The starting design is an antibody Fv modelled against the protein UvsY.

Target sequence: MNLENILAEWQVDCRIDPSSIDESSRCTPELHAKYLGLLSNTKLKLKQAEFKQKDLMKSKWLWYQGKMPYEEVIELGWEPDPFNGLKILKGEMEHYIEADPELVASEARIEYLKTCIDTLKEIVENLKWRHQTIGNIIRWKQFEAGF

Starting design: VH: QVQLQQSGADLVRPGASVKLSCTASGFTYTNQFDHWVKQRPEQGLEWIGRINEYIGVPKYAPKFQDKATLTADTSSNTAYLQLSSLTSEDTAVYYCGRYKKSISWGQGTTLTVSS VL: DIVMTQSQKLMSTSVGDRVSITCKASQIIKDVVAWYQQKPGQSPKPLIYLESKRATGVPDRFTGSGSGTDFTLTINNVQSDDLADYFCLQYFSQPYTFGAGTKLELK

Residues are numbered sequentially along each chain, and the antibody's are marked VH or VL. Every structure and binding outcome here comes from computation, not from measurement.

VL CDR-L1, CDR-L2 and CDR-L3, together with VH CDR-H3, gather around the target helix bearing Tyr70, Glu71, Ile74 and Glu75. VH Phe33 and VL CDR-L3 meet the stretch that follows, from target Leu76 to Pro80. VH CDR-H2 reaches other helical surfaces, at target Lys52, Glu102, Ala105 and Arg109. Salt bridges join VH Arg50, VH Lys59 and VL Lys53 to target Glu102, Glu79 and Glu71, respectively.

This design is the first template. Each round compares one mutation with the template, the best design so far.

## Round 1: VH Y99Q

What does Y99Q do in VH CDR-H3? The mutant is predicted to bind more tightly and becomes the template. Tyrosine lies against target Ile74 and Glu75, whereas glutamine hydrogen-bonds to the backbone of Ile74. A slimmer, flexible polar side chain may suit this helix end better than a ring, even though VL Gln94 loses its hydrogen bond to the backbone of target Gly77.

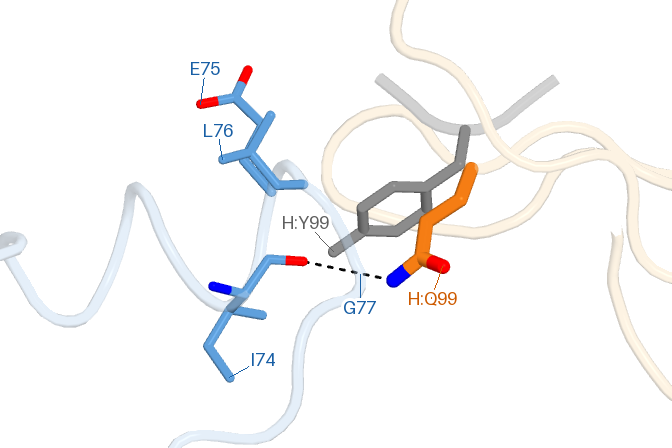
VH Y99Q beside target Ile74, Glu75, Leu76 and Gly77, with the old side chain gray, the new one orange and target residues blue. Each close-up shows one of several predicted models, with close polar atoms joined by dashes; the text counts only contacts that most of the models share.

## Round 2: VL D31V

How does D31V fare in VL CDR-L1? Predicted binding is weaker, so the template keeps aspartate. VL Asp31 hydrogen-bonds to target Tyr70, which valine's side chain cannot do. The mutant cannot be placed reliably on the target, so it is unclear whether that bond or valine's branched, nonpolar character matters more.

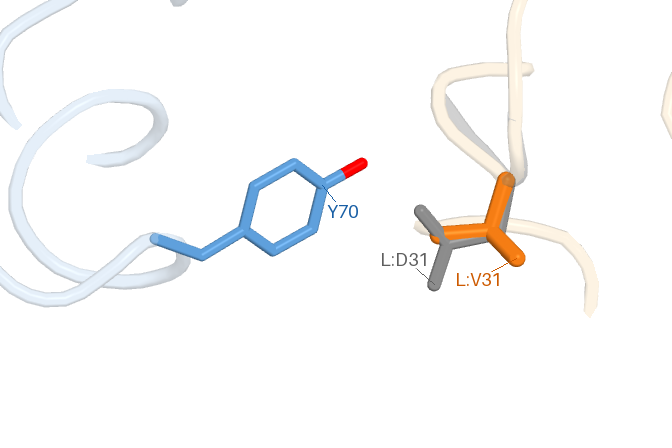
VL D31V near target Tyr70, with the variant laid onto the template's pose.

## Round 3: VH Y54S

What follows from Y54S in VH CDR-H2? It is predicted to be harmful and is dropped. VH Tyr54 rests against target Lys52 and Arg109, whose long, positively charged side chains are natural partners for an aromatic ring. Serine is probably too short to replace it, though the mutant's position is too uncertain to confirm this.

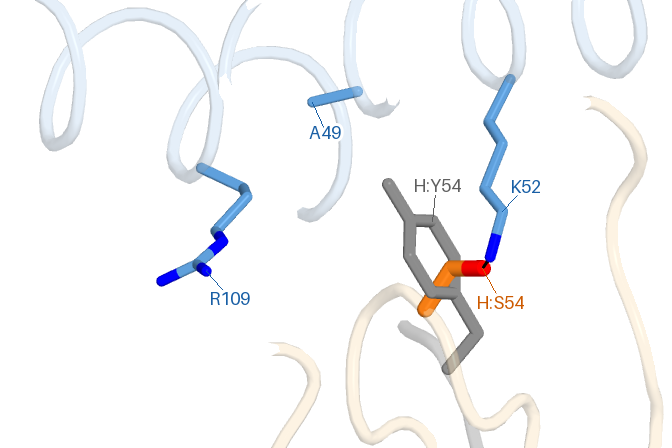
VH Y54S with target Ala49, Lys52 and Arg109.

## Round 4: VH F33Y

Does F33Y, which adds a hydroxyl in VH CDR-H1, make a difference? It comes out ahead in the prediction and is carried forward. Tyrosine keeps phenylalanine's packing on target Leu76, Gly77 and Trp78, extends it to Glu102, and hydrogen-bonds to Trp78 and Glu102. The hydroxyl seems to find polar partners at no cost to the ring's fit.

Elsewhere, VH Lys101 meets target Glu75, and VL Ser93 and Gln94 hydrogen-bond to target Asn84 and Glu79, respectively. VH Thr30 leaves target Lys52.

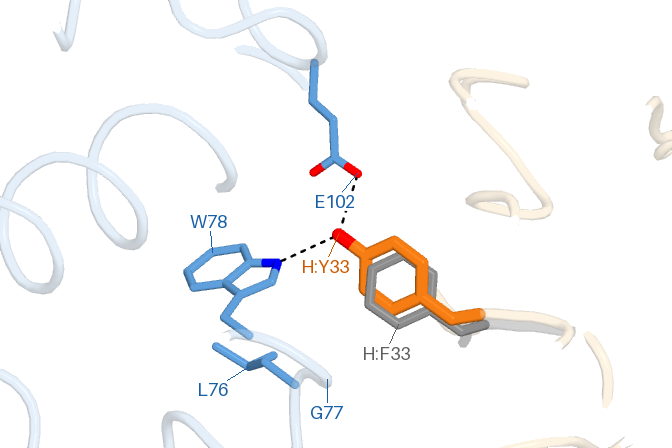
VH F33Y among target Leu76, Gly77, Trp78 and Glu102.

## Round 5: VL F92Y

What about the same exchange in VL CDR-L3, F92Y? Predicted binding is about the same, and the template stands. Either ring lies against target Pro80, a common pairing of aromatic and proline. Here the hydroxyl finds no partner on the target, which may explain why it adds nothing.

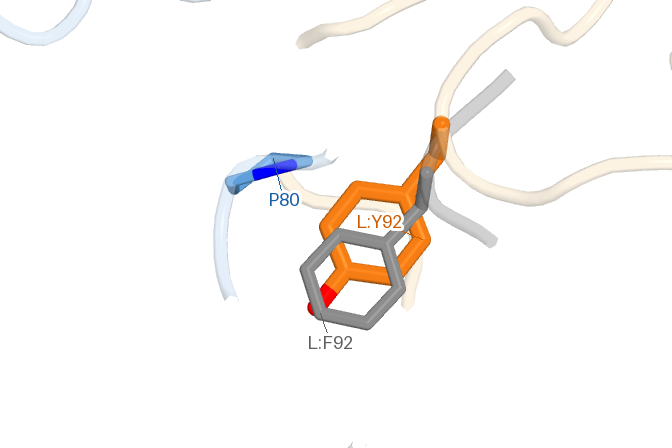
VL F92Y next to target Pro80.

## Round 6: VL D31E

How does the longer acid of D31E behave in VL CDR-L1? It is predicted to be tolerated, with no gain, and is not kept. Aspartate touches and hydrogen-bonds to target Tyr70, while glutamate makes no lasting target contact. VL Ser93 also loses its bond to target Asn84, and VH Tyr54 gains contact with target Arg109. The bond to Tyr70 appears dispensable, so its loss alone is unlikely to explain the valine result.

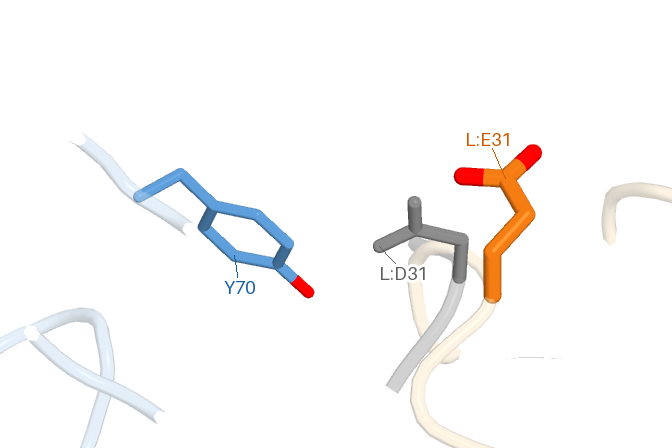
VL D31E near target Tyr70.

## Round 7: VH K100G

What happens when K100G removes a side chain from VH CDR-H3? Predicted binding is stronger, and this becomes the template. Lysine and glycine both only graze target Ile74 and Glu75, so direct contacts do not explain the gain.

Glycine may let the loop settle differently. VH Gln99 now reaches target Leu76, VH Tyr54 meets Arg109, and VL Gln94 trades its earlier hydrogen bond to Glu79 for one involving the backbone. VH Val57 loses contact with target Pro101, and VL Ser93 its bond to Asn84.

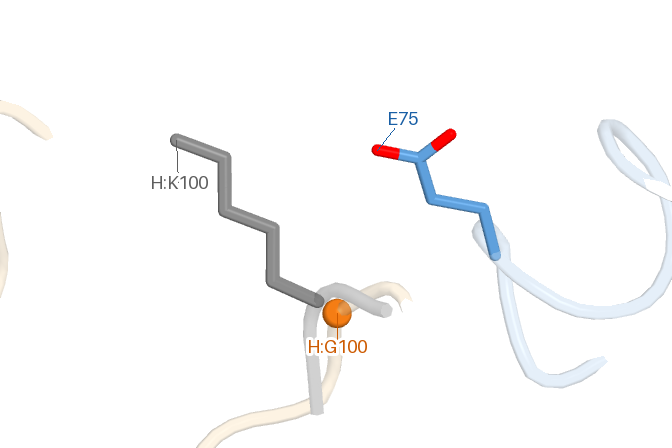
VH K100G near target Glu75.

## Round 8: VH K101Y

And K101Y, at the next position in VH CDR-H3? It comes out level in the prediction, so lysine stays. Lysine lies against target Glu75, while tyrosine also reaches Glu71 and hydrogen-bonds to Glu75. VL Leu50 gains contact with target Tyr70 as VL Val32 loses Ile74. The added contacts may only offset the loss of a positive charge beside an acidic surface.

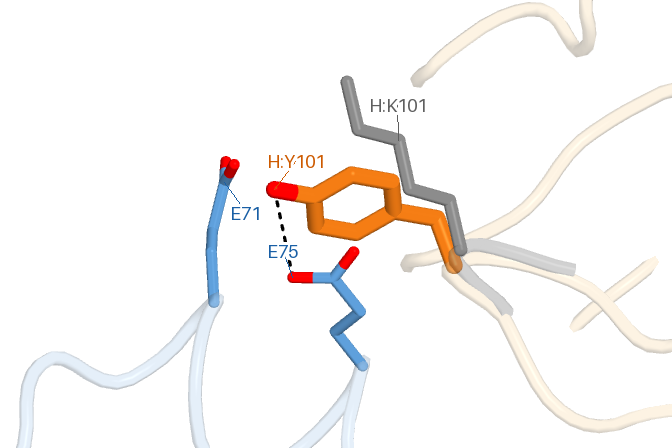
VH K101Y with target Glu71 and Glu75.

## Round 9: VL D31R

What does reversing a charge with D31R do in VL CDR-L1? The mutation is predicted to be harmless but no improvement, and the template is unchanged. Aspartate's packing and hydrogen bond with target Tyr70 give way to a glancing touch from arginine, while VL Val32 picks up contact with that tyrosine. This position seems to accept polar residues of either charge.

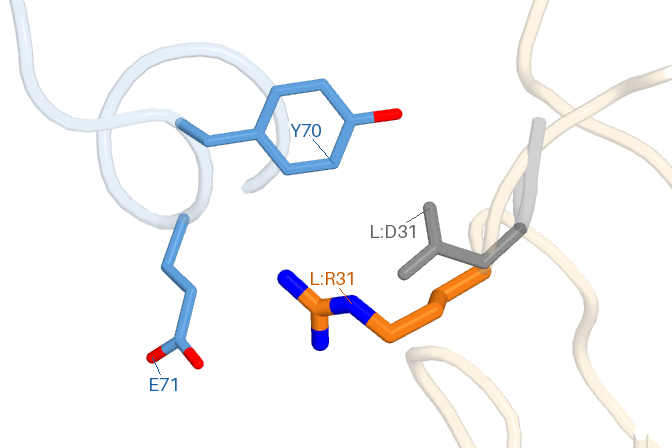
VL D31R near target Tyr70 and Glu71.

## Round 10: VH I55L

Does swapping isomers with I55L matter in VH CDR-H2? The mutation is predicted to be advantageous and joins the template. Isoleucine sits on target Glu102 and Ala105, and leucine covers these plus Ser106. VH Asn52 also gains contact with Glu102, and VH Val57 returns to Pro101. Leucine branches farther from the backbone, which probably fits this helix face better.

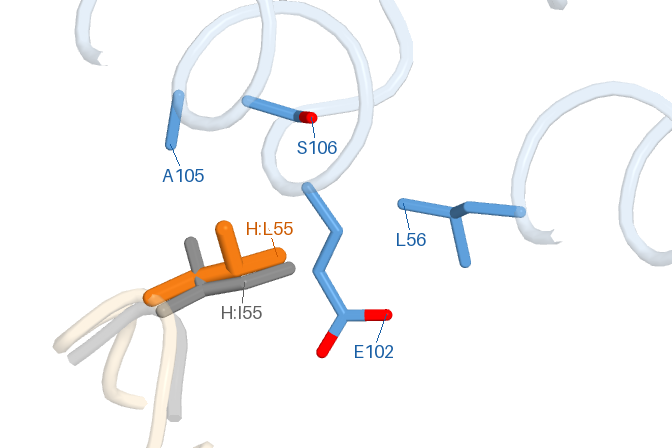
VH I55L with target Leu56, Glu102, Ala105 and Ser106.

## Round 11: VL K30E

How does the charge reversal K30E play out in VL CDR-L1? The mutant is predicted to bind much more weakly and is discarded. Lysine only brushes target Tyr70. The glutamate residue forms a backbone hydrogen bond with it, and VL Val32 gains contact there, but VL Asp31 loses its bond to Tyr70 and VH Leu55 slips off Ala105.

These shifts hardly account for so large a drop. One possibility is repulsion, since the new acid sits beside VL Asp31 and near a glutamate-rich target helix.

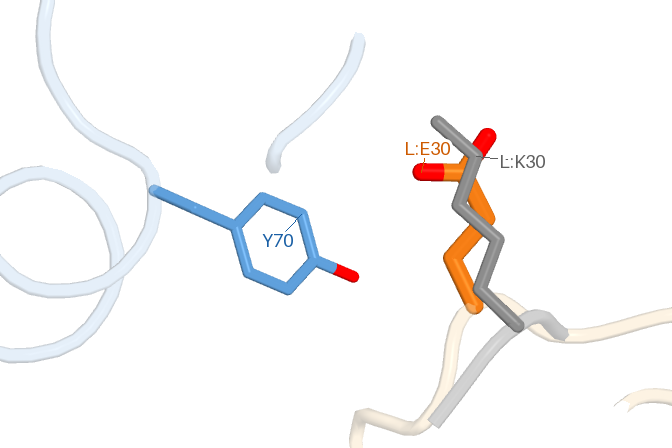
VL K30E near target Tyr70.

## Round 12: VH T28S

What comes of T28S in VH CDR-H1? Predicted binding is essentially unchanged, and threonine stays. Neither residue holds a contact with the target, so the missing methyl probably matters little. VH Tyr33 loses touch with target Leu76 without evident cost.

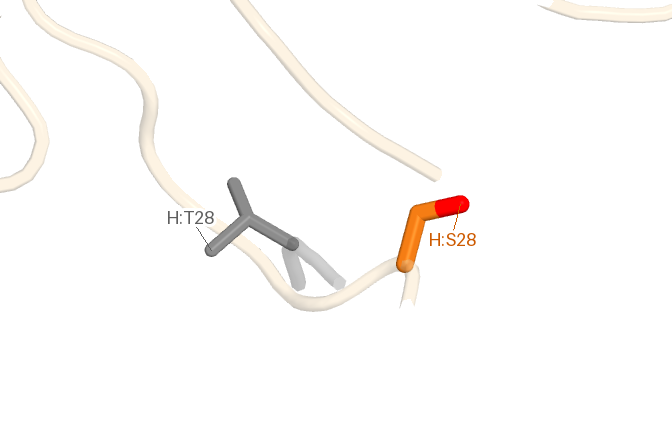
VH T28S, with no target residue close enough to be drawn.

## Round 13: VH V57L

How does the larger side chain of V57L fare in VH CDR-H2? It comes out neither ahead nor behind in the prediction and is not adopted. Leucine keeps valine's contacts with target Pro101 and Glu102 and adds Ala105. However, VH Asn52 leaves Glu102, VL Phe92 leaves Pro80, and VL Gln94 loses its backbone hydrogen bond with Glu79. The gains and losses may cancel.

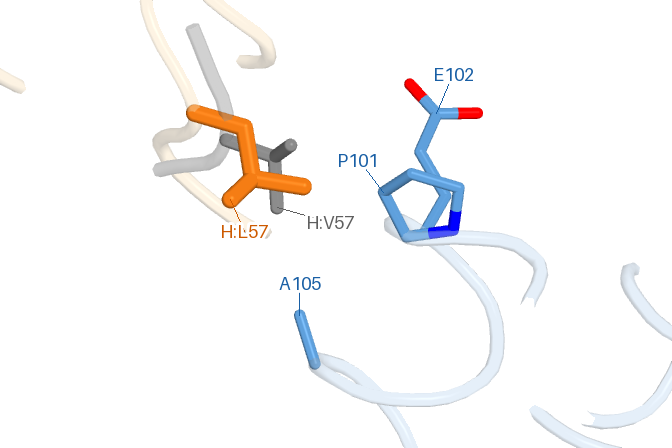
VH V57L with target Pro101, Glu102 and Ala105.

## Round 14: VL D31R

Does VL D31R behave differently now that the template carries VH Leu55? It is again predicted to be tolerated without benefit, so aspartate remains. As before, the hydrogen bond to target Tyr70 disappears, arginine only skims that residue, and VL Val32 comes into contact with it.

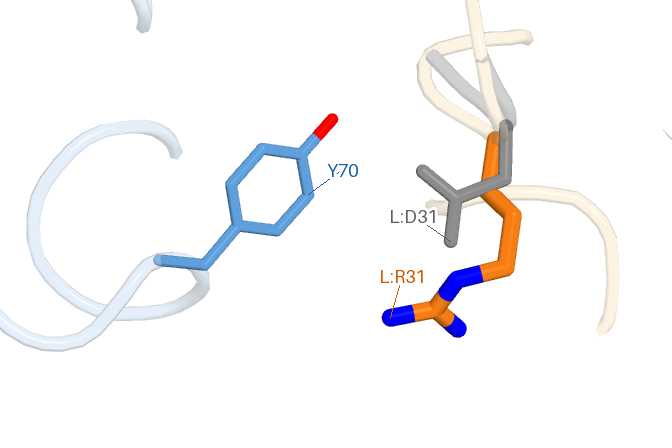
VL D31R beside target Tyr70.

## Round 15: VL F92Y

What does VL F92Y do on this same template? Predicted binding again holds steady, and phenylalanine stays. Both rings rest on target Pro80, while VH Val57 loses contact with target Pro101 in the mutant. The ring, more than its hydroxyl, seems to be what this spot uses.

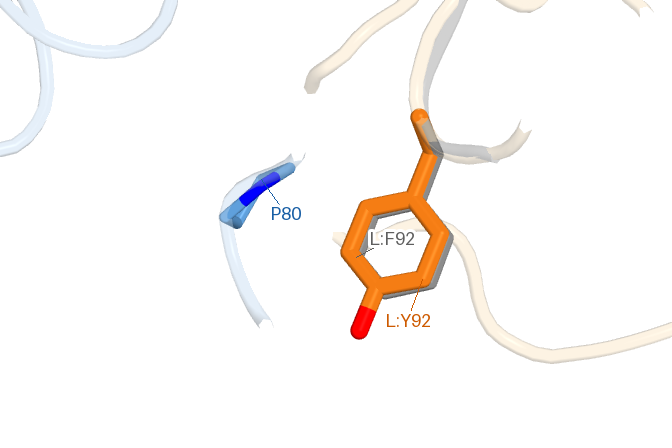
VL F92Y against target Pro80.

## The final design

The best design is the template from round 10, carrying VH F33Y, I55L, Y99Q and K100G. It is predicted to bind much more tightly than the starting design, although its modelled interface is only moderately certain.

Final design: VH: QVQLQQSGADLVRPGASVKLSCTASGFTYTNQYDHWVKQRPEQGLEWIGRINEYLGVPKYAPKFQDKATLTADTSSNTAYLQLSSLTSEDTAVYYCGRQGKSISWGQGTTLTVSS VL: DIVMTQSQKLMSTSVGDRVSITCKASQIIKDVVAWYQQKPGQSPKPLIYLESKRATGVPDRFTGSGSGTDFTLTINNVQSDDLADYFCLQYFSQPYTFGAGTKLELK

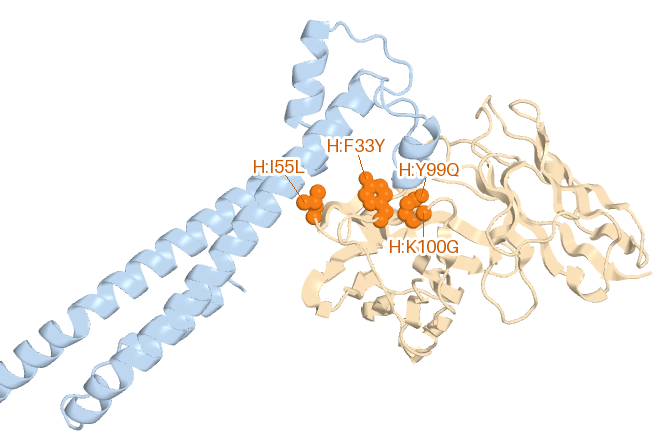
The final complex, with the target pale blue, the binder pale orange and side chains that differ from the start shown as orange spheres.

## What UvsY wants from a binder

The predictions favor tyrosine at VH 33, packing on target Leu76 to Trp78 and hydrogen-bonding to Trp78 and Glu102. In CDR-H2 they favor a large ring at VH 54 against target Lys52 and Arg109, leucine at VH 55 along Glu102 to Ser106, and valine or leucine at VH 57. In CDR-H3 they prefer glutamine at VH 99, finally resting on target Leu76 and Gly77, followed by glycine.

VL Phe92 or Tyr92 covers target Pro80. VL Val32, Leu50 and Tyr91 surround target Ile74, and VL Lys53 pairs with Glu71, though these positions are untested.

The predictions argue against serine at VH 54, valine at VL 31, where charged residues serve equally well, and especially glutamate at VL 30. A new hydrogen bond or extra contact at the mutated position does not by itself make predicted binding stronger.